A lysine on one of the target's helices sits at the heart of this site, met by aromatic side chains from the antibody's heavy chain and an aspartate from its light chain. The target is an anaerobic benzoate catabolism transcriptional regulator from Clostridia, possibly just one domain of it, and the binder is an antibody Fv. All structures and binding effects here are computed predictions, not experimental findings.

Target: MEYFEILGIIVCEMRKEKKMSRKTLAMETGYSSTQIGRLERGKIKNPAYKMIAEIENVLDINMRSEIENFANKSDDKIAGIYKN

Starting binder: VH: DVQLQESGPSLVKPSQTLSLTCSVTGDSISRGFWSWIRKFPGNRLEYMGYVGNDEDKYYNPSLKSRISITRDTSKNQYYLDLNSVTTEDTATYYCANWGLDYWGQGTLVTVSA VL: DIVLTQSPATLSVTPGNSVSLSCRASQSVLYLLHWYQQKSHESPRLLIKYAKTRLSGIPSRFSGSGSGTDFTLSINSVETEDFGMYFCQQRTLDLITFGGGTKLEIK

Computed backbone of the complex, before any changes:
Amino acid sequence: MEYFEILGIIVCEMRKEKKMSRKTLAMETGYSSTQIGRLERGKIKNPAYKMIAEIENVLDINMRSEIENFANKSDDKIAGIYKN
Amino acid sequence: DVQLQESGPSLVKPSQTLSLTCSVTGDSISRGFWSWIRKFPGNRLEYMGYVGNDEDKYYNPSLKSRISITRDTSKNQYYLDLNSVTTEDTATYYCANWGLDYWGQGTLVTVSA
Amino acid sequence: DIVLTQSPATLSVTPGNSVSLSCRASQSVLYLLHWYQQKSHESPRLLIKYAKTRLSGIPSRFSGSGSGTDFTLSINSVETEDFGMYFCQQRTLDLITFGGGTKLEIK
């Protein structure tokens, strides 16, 4: 599973946990509902840093921490984001 | 604090529509995502779908042509409609929030002639 | 579709002993794996969310571990109130599935 697919799954999970519609996240981040949906489904292979930062701010999450919770030091594909 | 309660018929005839209501207290259904789940005889659980606001809804593909989940925010209730039931739809039906940390008590629905 | 396979189907244990319940996913579910207990005539009760996070009010003898495809629910020193069904559940995007369950029963 690629890191951008993992990223999208986490965005969708955290958005729904906070009871937020895709439309609301789109409005709050300044992106379209379609772009948010594509991100969540892993269709944006190289999401811009700014896009991720806006999502982190609106959802009040740390994306690195959320991905690290998944890795739990056991999945090298996630480490592609963190090995730098 | 959040409580959910199912209501509706306990017996439905084959080919009819099964209709259930979930009444929610302690939270507003105008926010978030609200689920239906069923448990078959033999302890198999099946997630049926959820409804949220706007276009945010999901139906299990195995039920897609037969299922509808709707809501009435003024009554703080959401609903399950399952069309064209057969005896294989006999199950205990639960409503729950999307996170599945708040569940109703469940209601047994038997489909029989 | 993501299939969750729980094993064993039935686990007989004497109170005071410790047990481990297995849940295996057909493909990675990240850490998005949750554990439920269901006693007779009760609704499912969420025990562990996100593989490892025990909910408030759940006894510390319950713990979860694993990630990706292999997950374990451990119960240290089983008490008589712990007997019943245990289900794992995954949620990736909209796709929500449950395992077939493990029945924990008195030996």

Numbering runs sequentially along each chain. Binder residues are labelled heavy or light, and unlabelled residues, such as that central Lys16, belong to the target. The starting design is our first lead.

We begin with light K52R in CDR-L2, where the lysine only grazes Asn72. Per the model, the mutation probably leaves recognition of the target intact, and the lead stays. The arginine finds no lasting partner, so one peripheral positive charge seems as good as another.

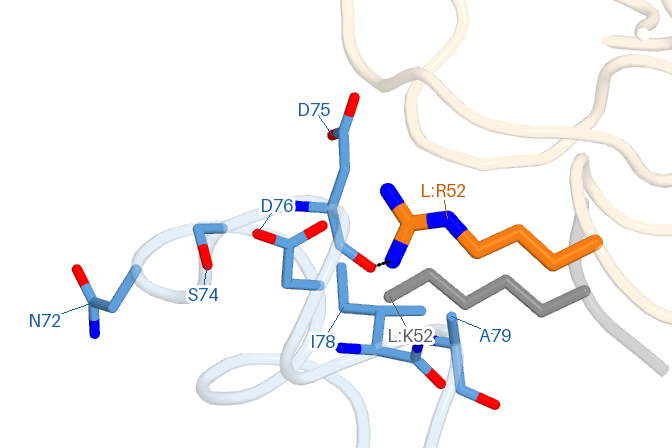
Light K52R near target Asn72, Asp75 and Asp76, with the old side chain gray, the new one orange and target residues blue. Only one of the repeated predictions is pictured each time, with dashes for its possible hydrogen bonds; the discussion ignores those that don't recur across predictions.

Heavy D56E changes a CDR-H2 aspartate that forms salt bridges with Arg15 and Arg22, rests against Ser21 and hydrogen-bonds to the Arg22 backbone. With this mutation, the binder likely ranks above the current lead, and it takes over. Glutamate keeps the salt bridges and backbone bond but now lies against Arg22, while heavy Asp54 gains a hydrogen bond to Thr24. The extra methylene probably lets the same charge meet the arginines more comfortably.

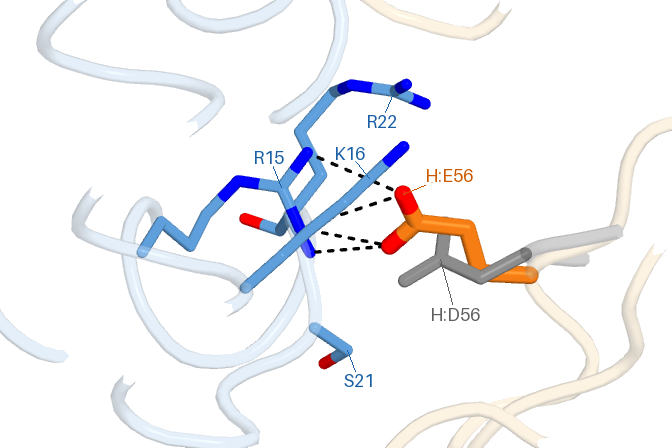
Heavy D56E with target Arg15, Lys16, Ser21 and Arg22.

Next comes heavy R31K + light Y31R + light T53E. Heavy Arg31 lies against the like-charged Lys19, light Tyr31 contacts Phe70 and Lys73, and light Thr53 has no regular partner. Against the current lead, this candidate likely wins on binding, and all three mutations are carried forward. Light Arg31 hydrogen-bonds to the side chain and backbone of Asn69, rests on Phe70 and pairs with it backbone to backbone. Light Leu32 and light Tyr50 also reach Phe70, although light Ser67 loses its bond to Lys73. Heavy Lys31 and light Glu53 make no lasting contact. The closer fit around Phe70 is a plausible explanation, but no mutation is isolated here.

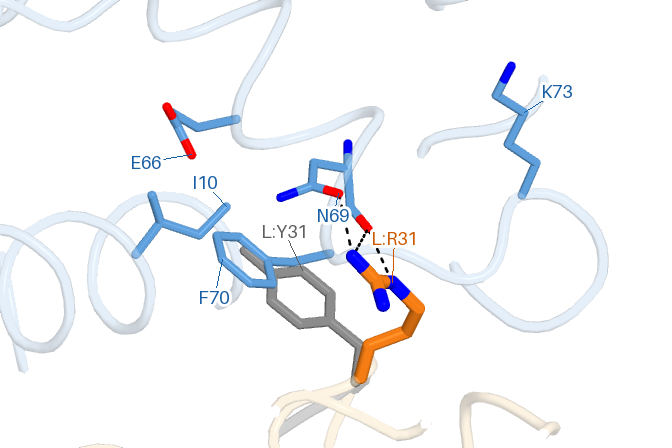
Light Y31R with target Glu66, Asn69, Phe70 and Lys73.

Consider heavy N53D + light Y50R + light R91N. Heavy Asn53 bonds to the Lys19 backbone and touches Ser21. Light Tyr50 hydrogen-bonds to Glu13 and Glu17 and touches Phe70, and light Arg91 forms a salt bridge with Glu13. Grafting these onto the current lead is predicted to loosen its grip greatly, so they are dropped. The binder docks differently, with light Arg50 at Glu54, light Asn91 at Glu28 and heavy Asp53 skimming Ser32. Changing both light-chain partners of Glu13 may undermine the original arrangement.

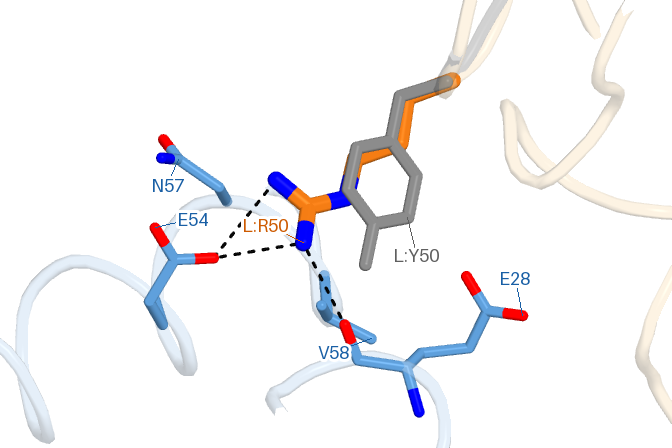
Light Y50R with target Glu28, Glu54 and Val58, the old binder laid onto the new pose.

In heavy F33H + heavy E56N + light R31K, the outgoing residues are a CDR-H1 phenylalanine covering Lys16, Lys19 and Met20, the glutamate at the arginine pair, and the arginine at Asn69 and Phe70. Swapping these in is expected to make a weaker binder, so the lead stands. Heavy His33 reaches only Lys16, heavy Asn56 only Ser21, and light Lys31 keeps backbone bonds around Phe70. Lost salt bridges and reduced nonpolar cover could both contribute.

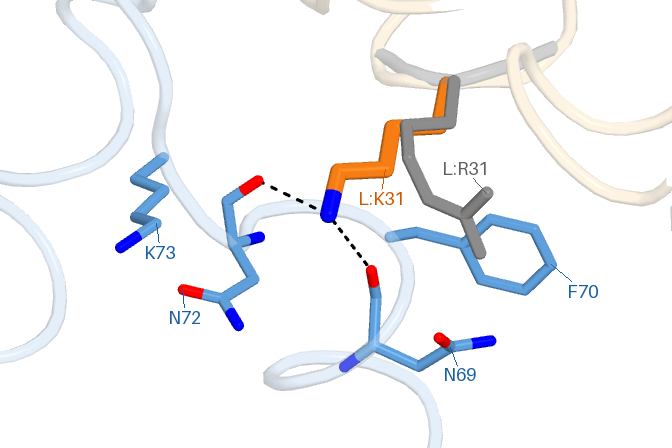
Light R31K with target Asn69, Phe70, Asn72 and Lys73.

Heavy N53S + light R31K + light L93G alters the contacts with the Lys19 backbone and Asn69, along with a CDR-L3 leucine lying against Ile9, Cys12, Glu40 and Arg41. Per the model, recognition probably stays about the same, and the lead is kept. Heavy Ser53 reproduces the asparagine's contacts, and light Lys31 holds Phe70 but not Asn69. Light Gly93 merely brushes Lys16. The leucine seems dispensable in this combination, which its contacts would not suggest.

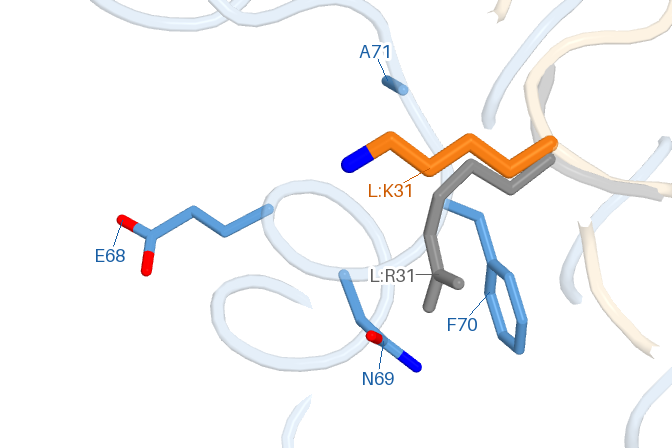
Light R31K with target Glu68, Asn69, Phe70 and Ala71.

Now take heavy E56Y + light L30V + light D94E. Heavy Glu56 pairs with the arginines, light Leu30 in CDR-L1 nestles among Met1, Ile6, Ile9, Phe70 and Ala71, and light Asp94 forms a salt bridge with Lys16. With these mutations, the binder likely ranks far below the current lead, and they are discarded. Heavy Tyr56 hardly reaches Arg22, and light Val30 retains only Met1 and Phe70. Light Glu94 bridges both Lys16 and Arg22, apparently too little to offset the lost charge pairing and hydrophobic contact.

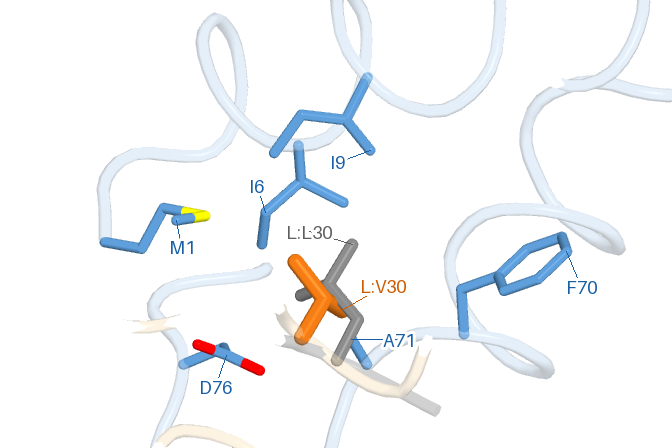
Light L30V with target Met1, Ile6, Ile9, Phe70 and Ala71.

Light L30N + light R31N + light Y50N replaces three residues that touch Phe70, the tyrosine also bonding to Glu13 and Glu17. Against the current lead, this candidate likely loses heavily on binding and is set aside. The model cannot place it reliably, so no new contacts can be read. Short, polar asparagines are presumably poor cover for a hydrophobic patch.

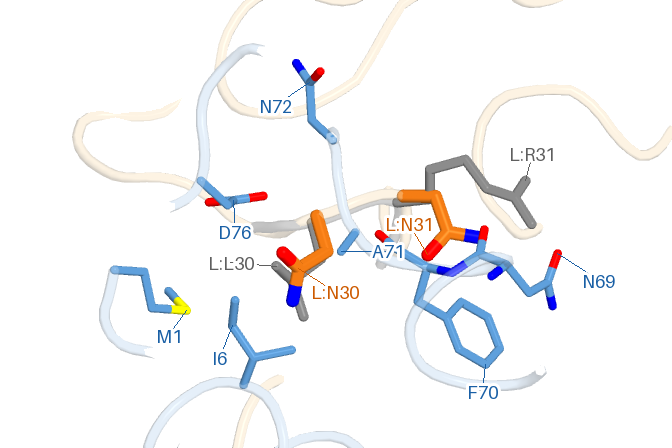
Light L30N + light R31N, laid onto the earlier design's pose, with target Met1, Ile6, Asn69 and Phe70.

Heavy G32A + light L30A + light L32I changes a glycine at the edge of Lys19, the leucine in the hydrophobic patch, and a leucine against Glu13 and Phe70. Grafting them onto the current lead is predicted to weaken its hold sharply, and none is kept. Heavy Ala32 meets Lys19 and light Ile32 contacts Ile9 and Phe70, but light Ala30 scarcely reaches the patch. Every replacement of light Leu30 so far accompanies a large predicted loss, suggesting that its nonpolar bulk matters, though other mutations are always present.

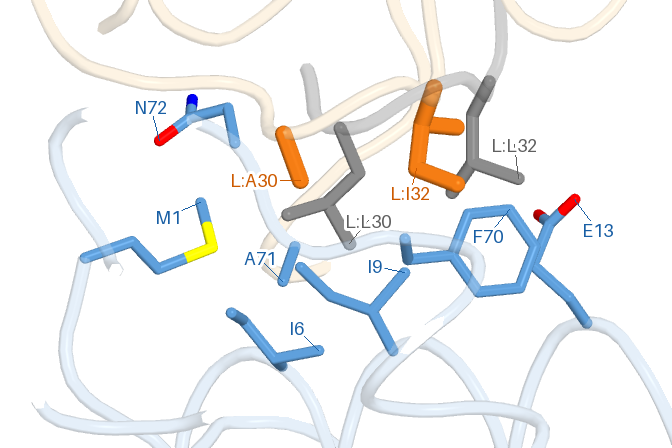
Light L30A + light L32I with target Met1, Ile6, Ile9, Glu13 and Phe70.

In heavy W98A + light L93V + light D94S, the CDR-H3 tryptophan lies across Glu13, Lys16 and Glu17, the leucine sits by Ile9 and Cys12, and the aspartate pairs with Lys16. Swapping these in is expected to leave a much weaker binder, so the lead remains. No dependable docking emerges. Stripping Lys16 of both an aromatic neighbour and its countercharge is a plausible cause.

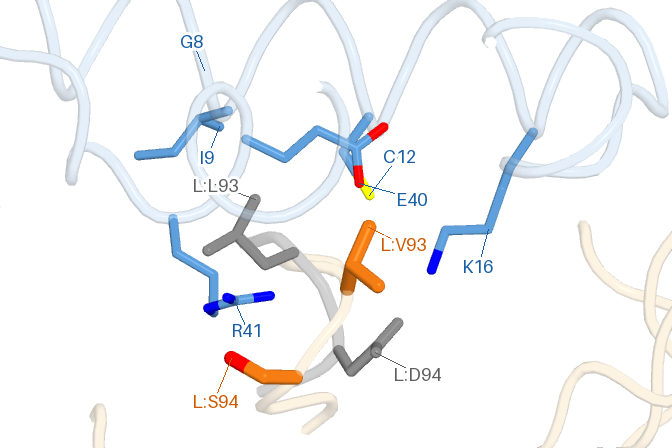
Light L93V + light D94S, laid onto the earlier design's pose, with target Ile9, Cys12, Lys16, Glu40 and Arg41.

Heavy K31R restores the starting residue where the lysine has no lasting contact. Per the model, recognition is probably unaffected, and the lead keeps its lysine. The arginine again sits near Lys19, apparently at little cost. This suggests that the earlier three-mutation gain comes from the light chain.

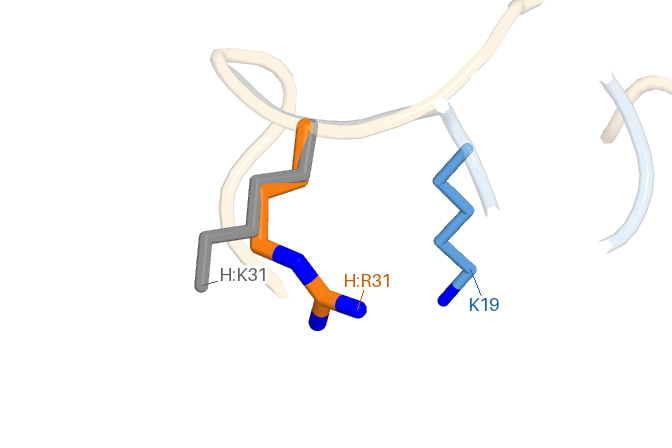
Heavy K31R beside target Lys19.

Light L55M changes a CDR-L2 leucine that does not engage the target. With it, the binder likely ranks alongside the current lead, which is retained. Methionine makes no regular contact either, as suits a conservative exchange outside the interface.

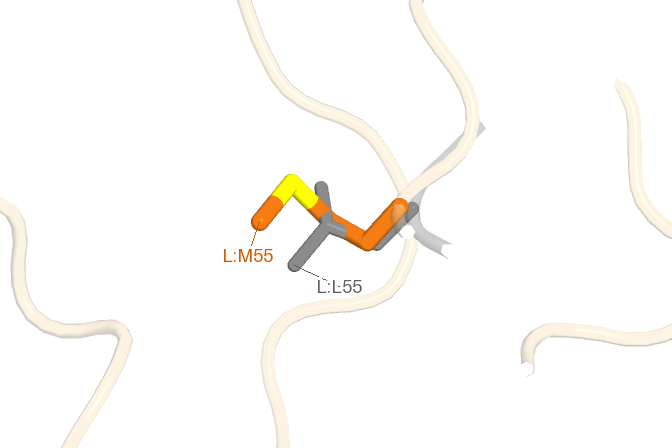
Light L55M, with no target residue close enough to draw.

Heavy D101T removes a CDR-H3 charge that has no target partner. Against the current lead, it likely ties on binding and is not adopted. Threonine also stays clear of the target, so this charge seems to matter little for recognition.

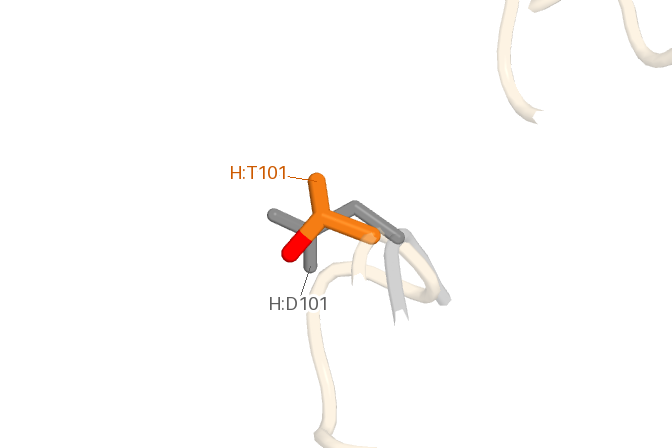
Heavy D101T, with no target residue near enough to show.

Heavy F33Y + light Y50F + light L93T adds a hydroxyl to the ring over Lys16, Lys19 and Met20, removes one from the ring bonding to Glu13 and Glu17, and replaces the leucine by Ile9. Grafting these onto the current lead is predicted to loosen its grip, so they are left behind. Heavy Tyr33 bonds to Arg15 and the Met20 backbone but leaves Lys19. Light Phe50 still touches Glu13 and Phe70, and light Thr93 disengages. Since glycine was tolerated at light 93, the lost bonds to the glutamates or the altered heavy-chain ring are likelier causes.

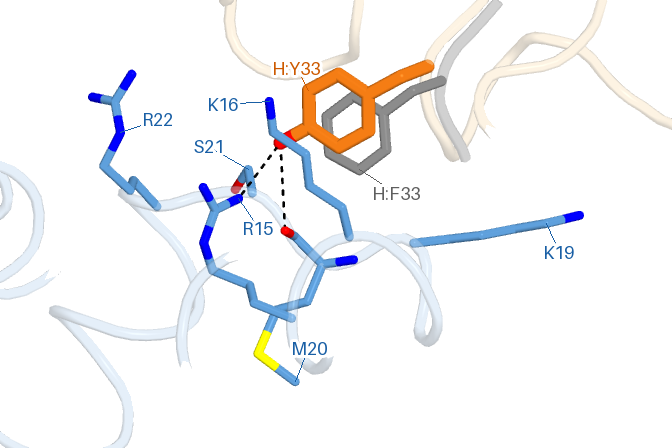
Heavy F33Y with target Arg15, Lys16, Lys19 and Met20.

Heavy E56R + light R31L + light L93V changes the residues facing Arg15 and Arg22, Asn69 and Phe70, and Ile9 and Cys12, respectively. Swapping these in is expected to give a far weaker binder, and the lead holds. Heavy Arg56 puts positive charge beside Arg22, and heavy Asp54 loses Lys23 and Thr24. Light Leu31 touches Phe70 without hydrogen bonds, and light Val93 has no stable partner. Repulsion in place of attraction probably contributes.

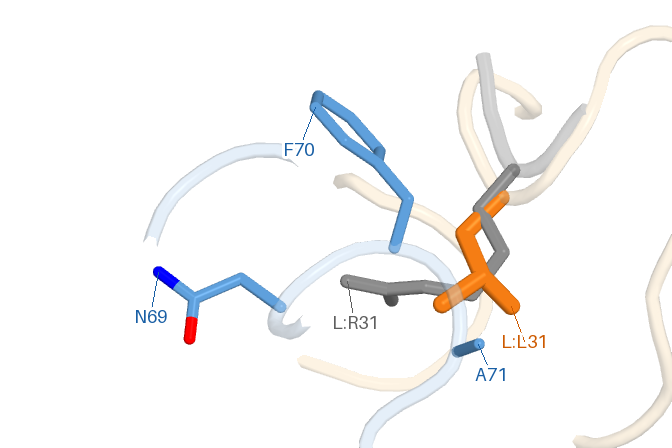
Light R31L with target Asn69, Phe70 and Ala71, the old binder laid onto the new pose.

Light R31K now appears alone, replacing the arginine that bonds to Asn69 and Phe70. Per the model, recognition is probably preserved, and the lead keeps its arginine. Lysine retains the backbone bonds and the contact with Phe70, giving up the Asn69 side chain. Either long, basic residue seems to serve, which points to the heavy chain for the predicted loss with heavy F33H + heavy E56N + light R31K.

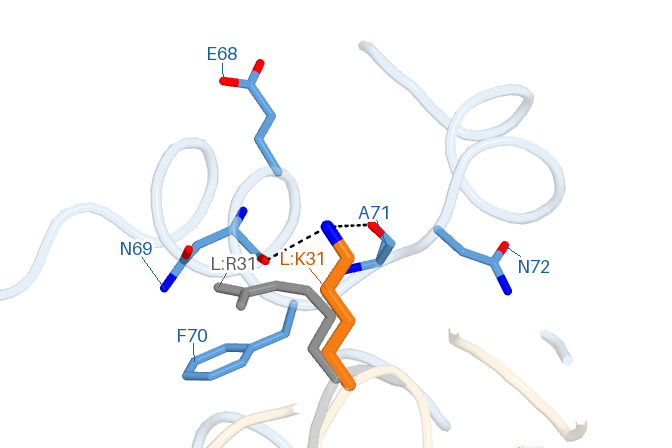
Light R31K with target Asn69, Phe70, Ala71 and Asn72.

Heavy E56T replaces only the glutamate paired with Arg15 and Arg22. With it, the binder likely ranks below the current lead, and the glutamate stays. Threonine just brushes Ser21, losing the salt bridges and the backbone bond. This isolated change supports a need for negative charge and reach, consistent with the asparagine, tyrosine and arginine candidates.

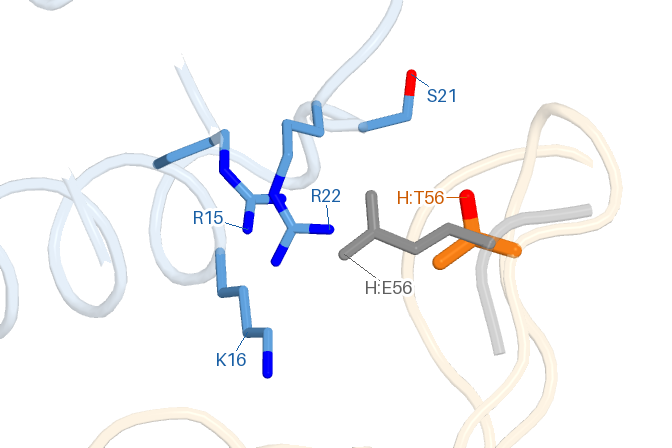
Heavy E56T with target Arg15, Lys16, Ser21 and Arg22.

Heavy G32D puts an acid where glycine skims Lys19. Against the current lead, it likely ties on binding and is not carried forward. Heavy Asp32 forms a salt bridge with Lys19, and light Arg91 gains one with Glu17. However, heavy Asp27 loses its own bridge to Lys19, and heavy Asn53 releases Lys19 and Ser21. The gains and losses appear to cancel.

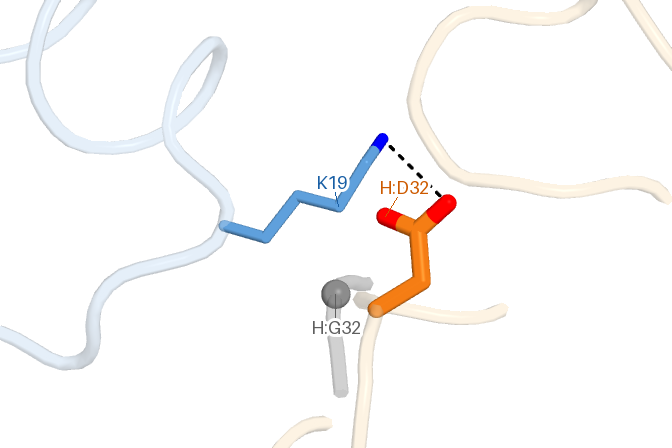
Heavy G32D beside target Lys19.

The best design therefore carries heavy R31K + heavy D56E + light Y31R + light T53E. It is predicted to bind far better than the start, with a confidently modelled interface.

Final binder: VH: DVQLQESGPSLVKPSQTLSLTCSVTGDSISKGFWSWIRKFPGNRLEYMGYVGNDEEKYYNPSLKSRISITRDTSKNQYYLDLNSVTTEDTATYYCANWGLDYWGQGTLVTVSA VL: DIVLTQSPATLSVTPGNSVSLSCRASQSVLRLLHWYQQKSHESPRLLIKYAKERLSGIPSRFSGSGSGTDFTLSINSVETEDFGMYFCQQRTLDLITFGGGTKLEIK

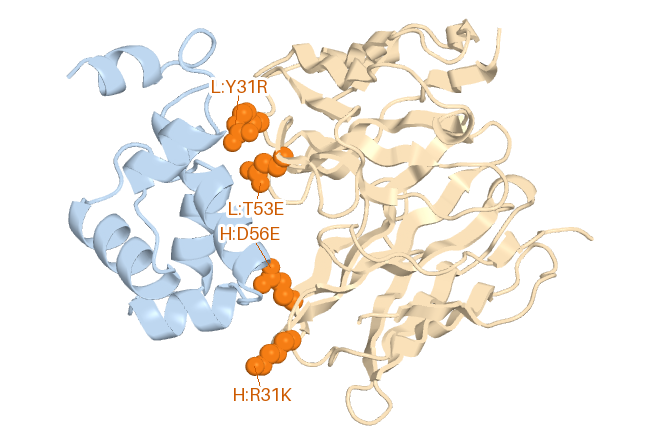
The final complex, with the target pale blue, the binder pale orange and side chains that differ from the start shown as orange spheres.

For this target, the predictions most clearly favor an acid at heavy 56 facing Arg15 and Arg22, with glutamate ahead of aspartate. They also favor arginine or lysine at light 31, against Asn69 and Phe70.

The remaining preferences rest on combined mutations and are less certain. Light Leu30 covers the hydrophobic patch of Met1, Ile6, Ile9 and Phe70. Heavy Phe33 and heavy Trp98 give Lys16 aromatic neighbours, while light Asp94 supplies its countercharge. Light Tyr50 offers a hydroxyl to Glu13 and Glu17, and light Arg91 offers a positive charge to Glu13.

The predictions argue against neutral or positive residues at heavy 56, smaller or polar ones at light 30, and removing several partners of Glu13 or Lys16 at once. Heavy 31 and 101 and light 52 and 55 tolerate the changes tried without predicted benefit, and a new salt bridge to Lys19 seems to offer little when it displaces an existing one.